# Side-chain replacements in a nanobody against a bacterial nucleotidyltransferase domain

The surface this nanobody covers combines helices bearing arginine and lysine, strands carrying hydrophobic side chains, and a loop near the N terminus. It belongs to a bacterial polymerase beta nucleotidyltransferase domain-containing protein. All structures and binding effects described here are computed rather than measured.

Target sequence: MPFGLSETTVRTIHTIFQQHPAIDQVIIYGSRAKGNYKQGSDIDLTLIGDALTHDDLLQIMHEINESSIPYLVDLSIFHDISDPAVREHIQRRGCVFYQKIT

Starting nanobody: EVQLLESGGGEVQPGGSLRLSCAASGFTVRTYPMSWYRQAPGKQREWVSIIHTLGNTDYAESVKGRFTISRDNAKNTLYLQMSSLRAEDTAVYYCARGREGTGYVENPEDYAYWGQGTLVTVKP

The two are predicted to dock like this:
Amino acid sequence: MPFGLSETTVRTIHTIFQQHPAIDQVIIYGSRAKGNYKQGSDIDLTLIGDALTHDDLLQIMHEINESSIPYLVDLSIFHDISDPAVREHIQRRGCVFYQKIT
Amino acid sequence: EVQLLESGGGEVQPGGSLRLSCAASGFTVRTYPMSWYRQAPGKQREWVSIIHTLGNTDYAESVKGRFTISRDNAKNTLYLQMSSLRAEDTAVYYCARGREGTGYVENPEDYAYWGQGTLVTVKP
Repeated sequence: MPFGLSETTVRTIHTIFQQHPAIDQVIIYGSRAKGNYKQGSDIDLTLIGDALTHDDLLQIMHEINESSIPYLVDLSIFHDISDPAVREHIQRRGCVFYQKIT
Repeated sequence: EVQLLESGGGEVQPGGSLRLSCAASGFTVRTYPMSWYRQAPGKQREWVSIIHTLGNTDYAESVKGRFTISRDNAKNTLYLQMSSLRAEDTAVYYCARGREGTGYVENPEDYAYWGQGTLVTVKP
């Protein structure tokens, strides 16, 4: 199971992302990308896409929160992240979680 | 199936340059961390350089300023541009792709796929 997540959980989240064409990629980072996650660890995701807006982020967060997945998802837009240590971590340690088919 | 094929090796004089290529099939090069390793006769396989999924690069201290890793997503190919070559750069060079489900590729065991290698010889 990639990142310690069931196929059903991954598919549920991917289905939400597929409805938002401004998303080019979604990167997973943190403990689930490292492999030292605990049962119930958050899913740390950042969205890649030049056309993404704050309204997009809010809508996607709402759709995830309305889903049945049993995890907290920490969601951000990569180009809005200001903390250099967080950006560096994502750039060097993040994994592709979702990629838009073109 | 995933395949990696290195090319571009050969003989070169000290101070010379070579560009190594690693043609990838079965996956998209921009979606995985990819590295170059090298192995001199009688020595252990040694990390040379990495390009991370988002495009950041890192280099072994012994090659910083002389080698440049890059990729061409349209050609699905990884490159290593080598310049100011020295006798100690003589080795078989391998490209490698990180395993699925992690961005943490610290050791050779963290790479799922390897090419067969291309020989670089720097004449004394």

Numbering runs sequentially along each chain, without an antibody scheme.

## Glutamine in place of Thr102

The binder's Thr102, in CDR3, hydrogen-bonds to the backbone of target Ala33. Should a mutant with glutamine here bind worse than the starting design?

Yes, it is predicted to bind worse, so threonine stays. The mutant cannot be placed reliably, but glutamine may be too long to make the same bond.

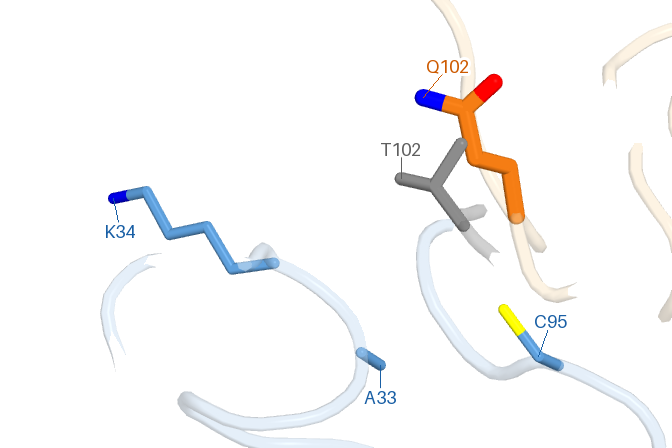
Glutamine (orange) in place of Thr102 (gray), laid onto the earlier pose beside target Ala33, Lys34 and Cys95 (blue). Only one of the repeated predictions is pictured each time, with dashes for its possible hydrogen bonds; the text follows the consensus of the predictions, so the two can differ.

## Glutamine in place of Arg30, serine in place of Leu54

Arg30 in CDR1 grazes target Gln25 and Gln99, while Leu54 in CDR2 rests against target Ile27, Ile90 and Gln91. With both replaced, is binding stronger or weaker?

Far weaker, by prediction, and the pair is dropped. No dependable pose emerges. Small, polar serine may forfeit leucine's hydrophobic packing, although the two effects cannot be separated.

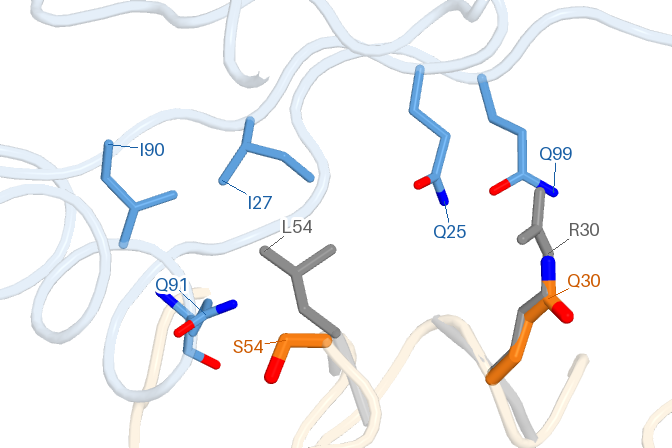
Glutamine in place of Arg30 and serine in place of Leu54, laid onto the earlier pose near target Gln25, Ile27, Ile90, Gln91 and Gln99.

## Asparagine in place of Tyr104

Tyr104 in CDR3 lies against target Ala33, Lys34 and Arg93. Is asparagine predicted to strengthen or weaken binding?

It is predicted to strengthen it, making this the best design so far. Asn104 hydrogen-bonds to Arg93 and the backbone of Lys34, and binder Gly103 gains a backbone-to-backbone bond with Ala33. Removing the bulky ring may let the loop settle closer.

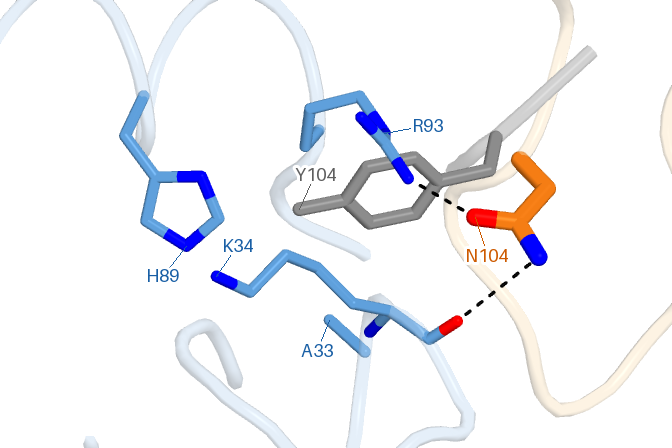
Asparagine in place of Tyr104, with target Ala33, Lys34, His89 and Arg93.

## Valine in place of Asn56

Asn56 in CDR2 touches target Gln91. Should the valine mutant bind worse than the best design so far?

No, it is expected to bind better, and valine is carried forward. It still touches Gln91, while binder Leu54 loses contact with target Ile90, so the contacts do not explain the gain.

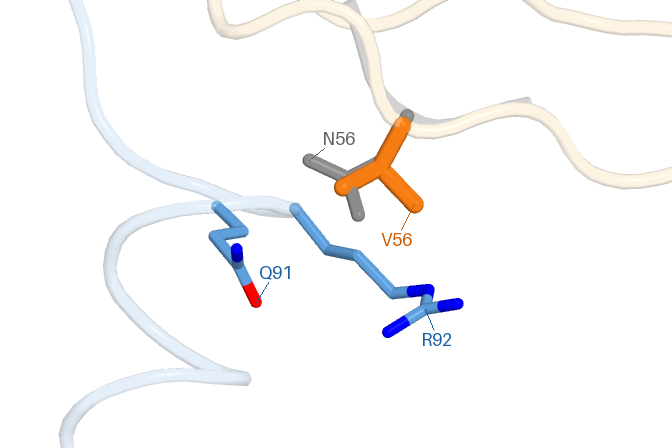
Valine in place of Asn56, with target Gln91 and Arg92.

## Tryptophan in place of His52, tyrosine in place of Gly101

His52 in CDR2 leans on target Arg92 and hydrogen-bonds to its backbone. Gly101 in CDR3 brushes target Pro2, Phe3 and Arg32. Do two larger side chains make binding stronger or weaker?

Much weaker in the prediction, and neither is kept. Trp52 touches Arg92 without the hydrogen bond, and Tyr101 meets Pro2 and Phe3. Binder Thr102, Gly103 and Asn104 lose their bonds to the target backbone. Either replacement could be responsible.

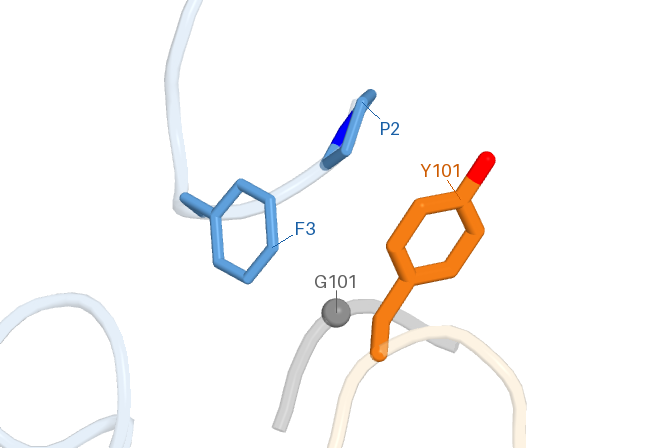
Tyrosine in place of Gly101 in the double mutant, with target Pro2 and Phe3.

## Tyrosine in place of Gly101

Now only binder Gly101, with its light touch on the target, is replaced. Does tyrosine alone strengthen or weaken predicted binding?

It weakens it greatly, so glycine stays. The ring again meets target Pro2 and Phe3, and the backbone of binder Gly103 gains a bond to target Arg93. However, binder Thr102 and Asn104 lose their bonds to the target backbone, and Glu106 loses its salt bridge with target Arg93. The added bulk probably displaces CDR3.

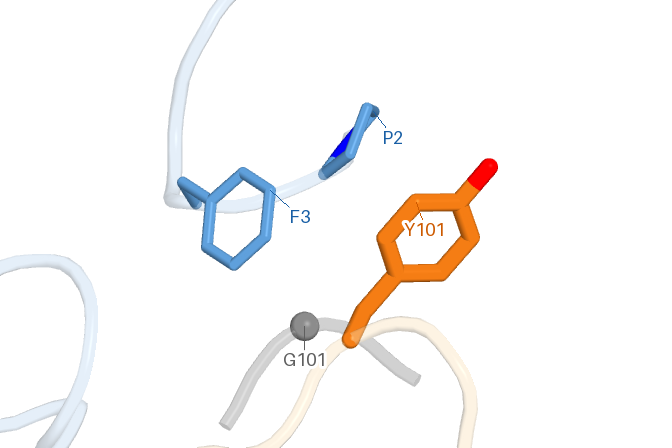
Tyrosine in place of Gly101, with target Pro2 and Phe3.

## Glutamine in place of Asp58

Asp58 in CDR2 forms a salt bridge with target Arg92. Should we expect worse binding with glutamine?

Yes, far worse binding is predicted, and aspartate remains. Glutamine still touches Arg92, but the lost charge pairing is the likely cost. Binder Thr53 also leaves target Val96, while binder His52 and Leu54 pick up target Gln91 and Ile90, respectively.

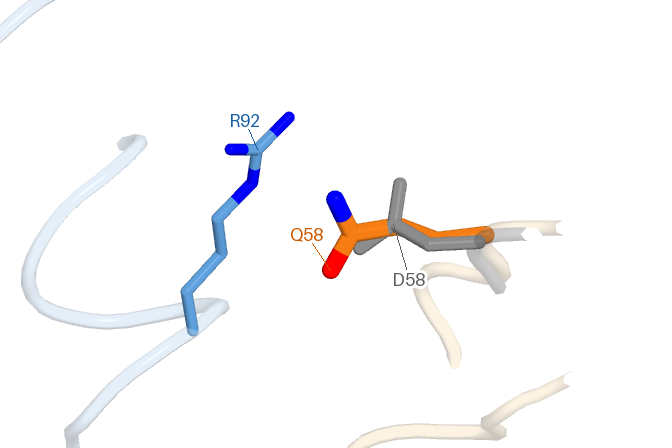
Glutamine in place of Asp58, with target Arg92.

## Aspartate in place of Leu54

Binder Leu54 now nestles among target Ile27, Ile48, Phe78 and Gln91. Which word fits binding with aspartate, stronger or weaker?

Weaker, by a wide predicted margin, so leucine stays. The pose is uncertain, but burying a negative charge in this largely hydrophobic patch is probably costly.

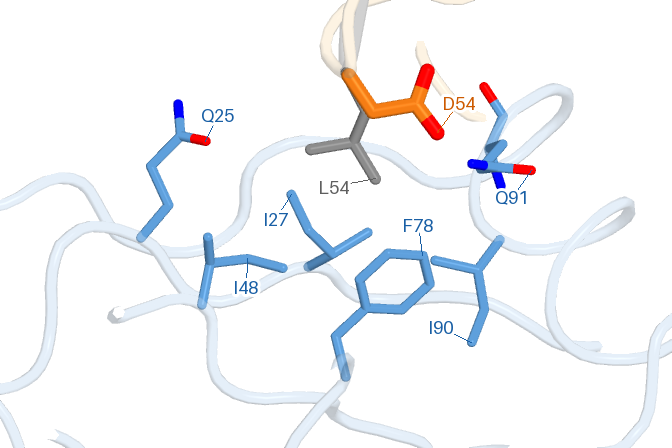
Aspartate in place of Leu54, laid onto the earlier pose near target Ile27, Ile48, Phe78 and Gln91.

## Tryptophan in place of Leu54

Tryptophan offers a large aromatic ring to the patch that binder Leu54 covers. Is it predicted to strengthen or weaken binding?

It is predicted to weaken it severely and is set aside. No reliable pose is available, but the result suggests that size and shape matter alongside hydrophobicity.

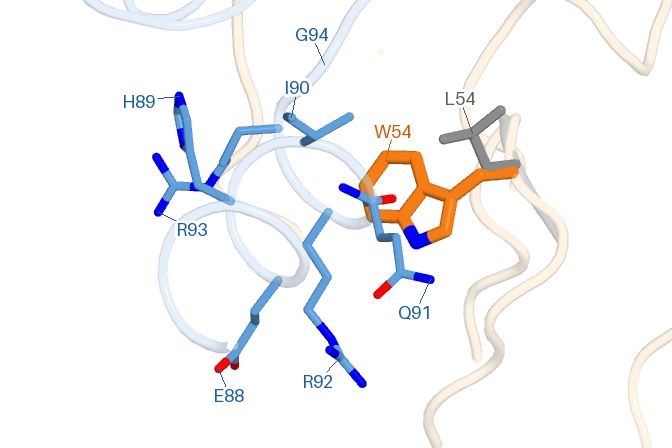
Tryptophan in place of Leu54, laid onto the earlier pose beside target Glu88 through Gly94.

## Serine in place of Thr28, valine in place of Thr53

Thr28 in CDR1 makes no lasting target contact, while Thr53 in CDR2 touches target Val96. Should this double mutant bind worse?

No, it is predicted to bind better and becomes the best design so far. Ser28 likewise has no steady partner, and Val53 keeps the Val96 contact. Trading a hydroxyl for a methyl plausibly suits that nonpolar neighbour, though neither replacement is tested alone.

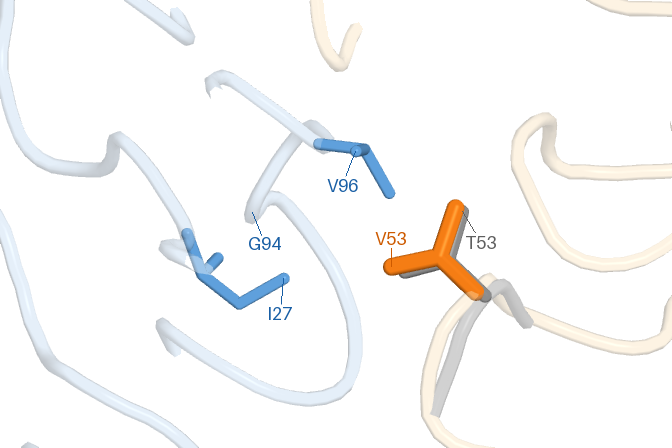
Valine in place of Thr53, with target Ile27, Gly94 and Val96.

## Lysine in place of His52

Binder His52 sits against target Arg92 and bonds to its backbone. Is binding stronger or weaker with lysine?

Computed binding is far weaker, so histidine stays. Lysine keeps the bond but brings a positive charge near Arg92, and repulsion probably outweighs a new backbone bond between binder Gly101 and target Phe3. The binder also loses the Asp58 salt bridge and the Thr102 hydrogen bond.

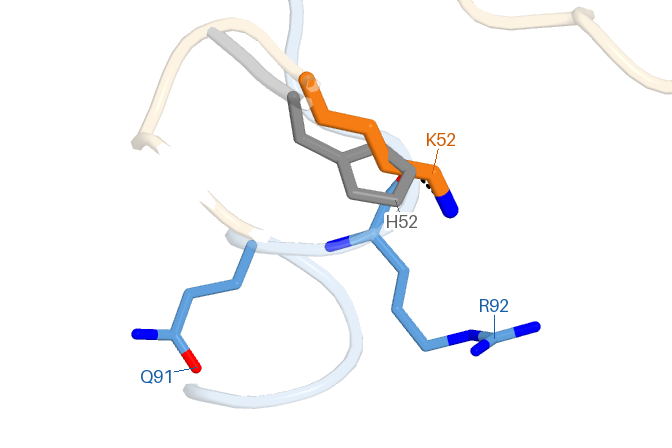
Lysine in place of His52, with target Gln91 and Arg92.

## Methionine in place of Asn104

Binder Asn104 hydrogen-bonds to target Arg93 and the backbone of Lys34. Does methionine strengthen or weaken binding?

Neither: predicted binding stays about the same, and asparagine is retained. Methionine simply rests against Lys34. Those hydrogen bonds therefore seem dispensable, and the earlier gain may owe more to removing tyrosine.

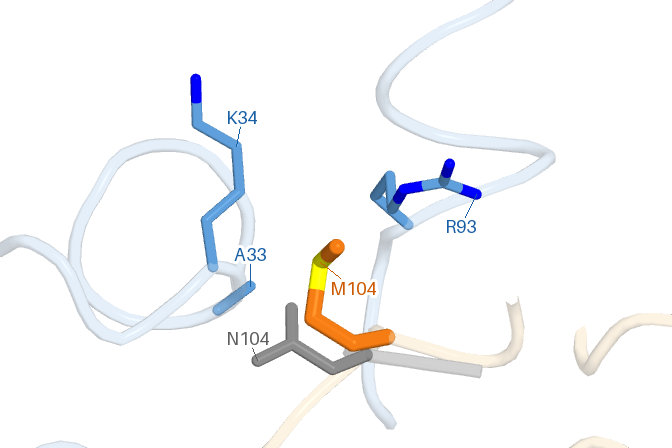
Methionine in place of Asn104, with target Ala33, Lys34 and Arg93.

## Lysine in place of Leu54

Binder Leu54 contacts target Ile27, Ile48, Phe78 and Gln91. Should a lysine mutant bind worse?

Yes, much worse according to the prediction, and leucine is kept. The pose is unresolved, but the patch seems no more hospitable to positive charge than to negative.

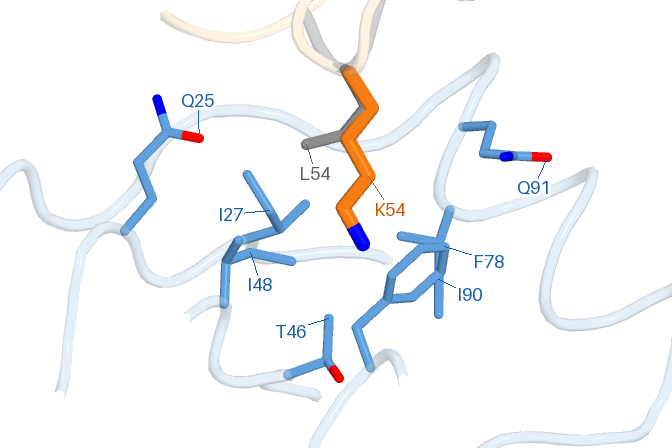
Lysine in place of Leu54, laid onto the earlier pose near target Ile27, Ile48, Phe78 and Gln91.

## Alanine in place of Arg30, glutamine in place of Asp58

In the best design so far, binder Arg30 and Asp58 form salt bridges with target Asp24 and Arg92, respectively. Do neutral replacements leave binding stronger or weaker?

Far weaker, as modelled, and both are discarded. Ala30 has no stable contact, Gln58 merely touches Arg92, and binder Val53 and Leu54 lose target Val96 and Ile48. Glutamine alone was already very damaging, so alanine's share is unclear.

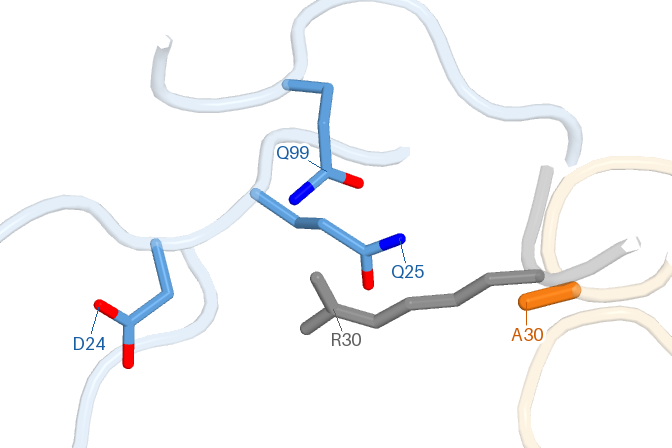
Alanine in place of Arg30, with target Asp24, Gln25 and Gln99.

## Leucine in place of Thr31

Thr31 in CDR1 rests on target Val96. Is leucine predicted to strengthen or weaken binding?

Neither, as predicted binding is about equal, and threonine stays. Leucine reaches target Gln99 as well as Val96, but binder Arg30 loses its salt bridge, so the changes may cancel.

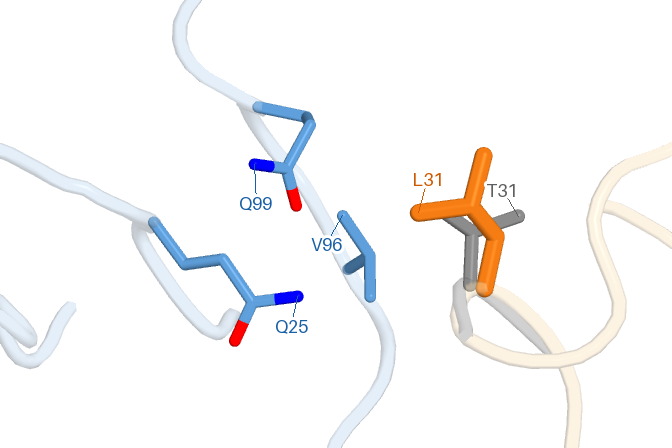
Leucine in place of Thr31, with target Gln25, Val96 and Gln99.

## Arginine in place of His52, glycine in place of Asn104

Binder His52 bonds to the backbone of target Arg92, and binder Asn104 to target Lys34 and Arg93. Should replacing both make binding worse?

Yes, far worse by prediction, so neither is adopted. Arg52 touches the like-charged Arg92 without the backbone bond, Gly104 makes no steady contact, and binder Thr102 loses its hydrogen bond. Repulsion would fit the earlier lysine result, though glycine may contribute.

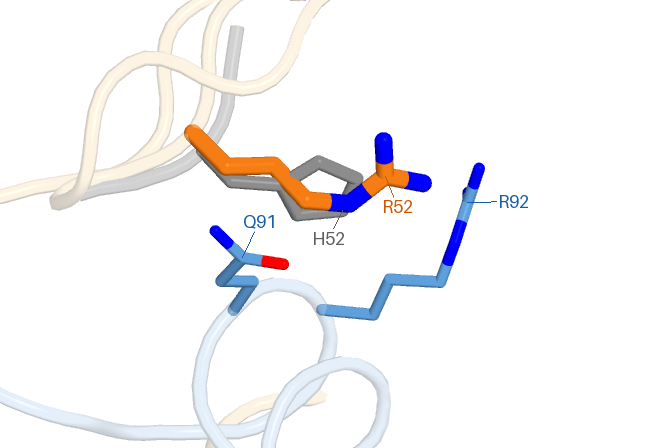
Arginine in place of His52, with target Gln91 and Arg92.

## The resulting design and what the predictions favor

The best design overall has serine in place of Thr28, valine in place of both Thr53 and Asn56, and asparagine in place of Tyr104. It is predicted to bind far better than the start, with a confidently modelled interface.

Final nanobody: EVQLLESGGGEVQPGGSLRLSCAASGFSVRTYPMSWYRQAPGKQREWVSIIHVLGVTDYAESVKGRFTISRDNAKNTLYLQMSSLRAEDTAVYYCARGREGTGNVENPEDYAYWGQGTLVTVKP

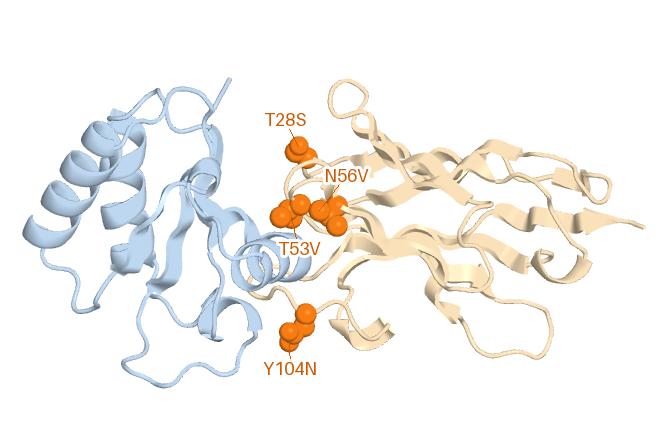
The final complex, with the target pale blue, the binder pale orange and side chains that differ from the start as orange spheres.

In CDR2, the predictions favor a medium-sized hydrophobic side chain, leucine, at position 54 against target Ile27, Ile48 and Phe78. Around target Arg92, they favor histidine at binder position 52 and a negative charge at 58. Valine is preferred at 56, and valine at 53 is supported in combination with serine at 28.

In CDR3, they favor a loop that follows the backbone of target Ala33 and Lys34, with glycine at 101, threonine at 102 and asparagine or methionine at 104, while binder Glu106 pairs with target Arg93. CDR1 accepts either threonine or leucine at 31.

The predictions argue against a charge or a large ring at binder position 54, a positive charge at 52, loss of the charge at 58, and tyrosine at 101 or 104.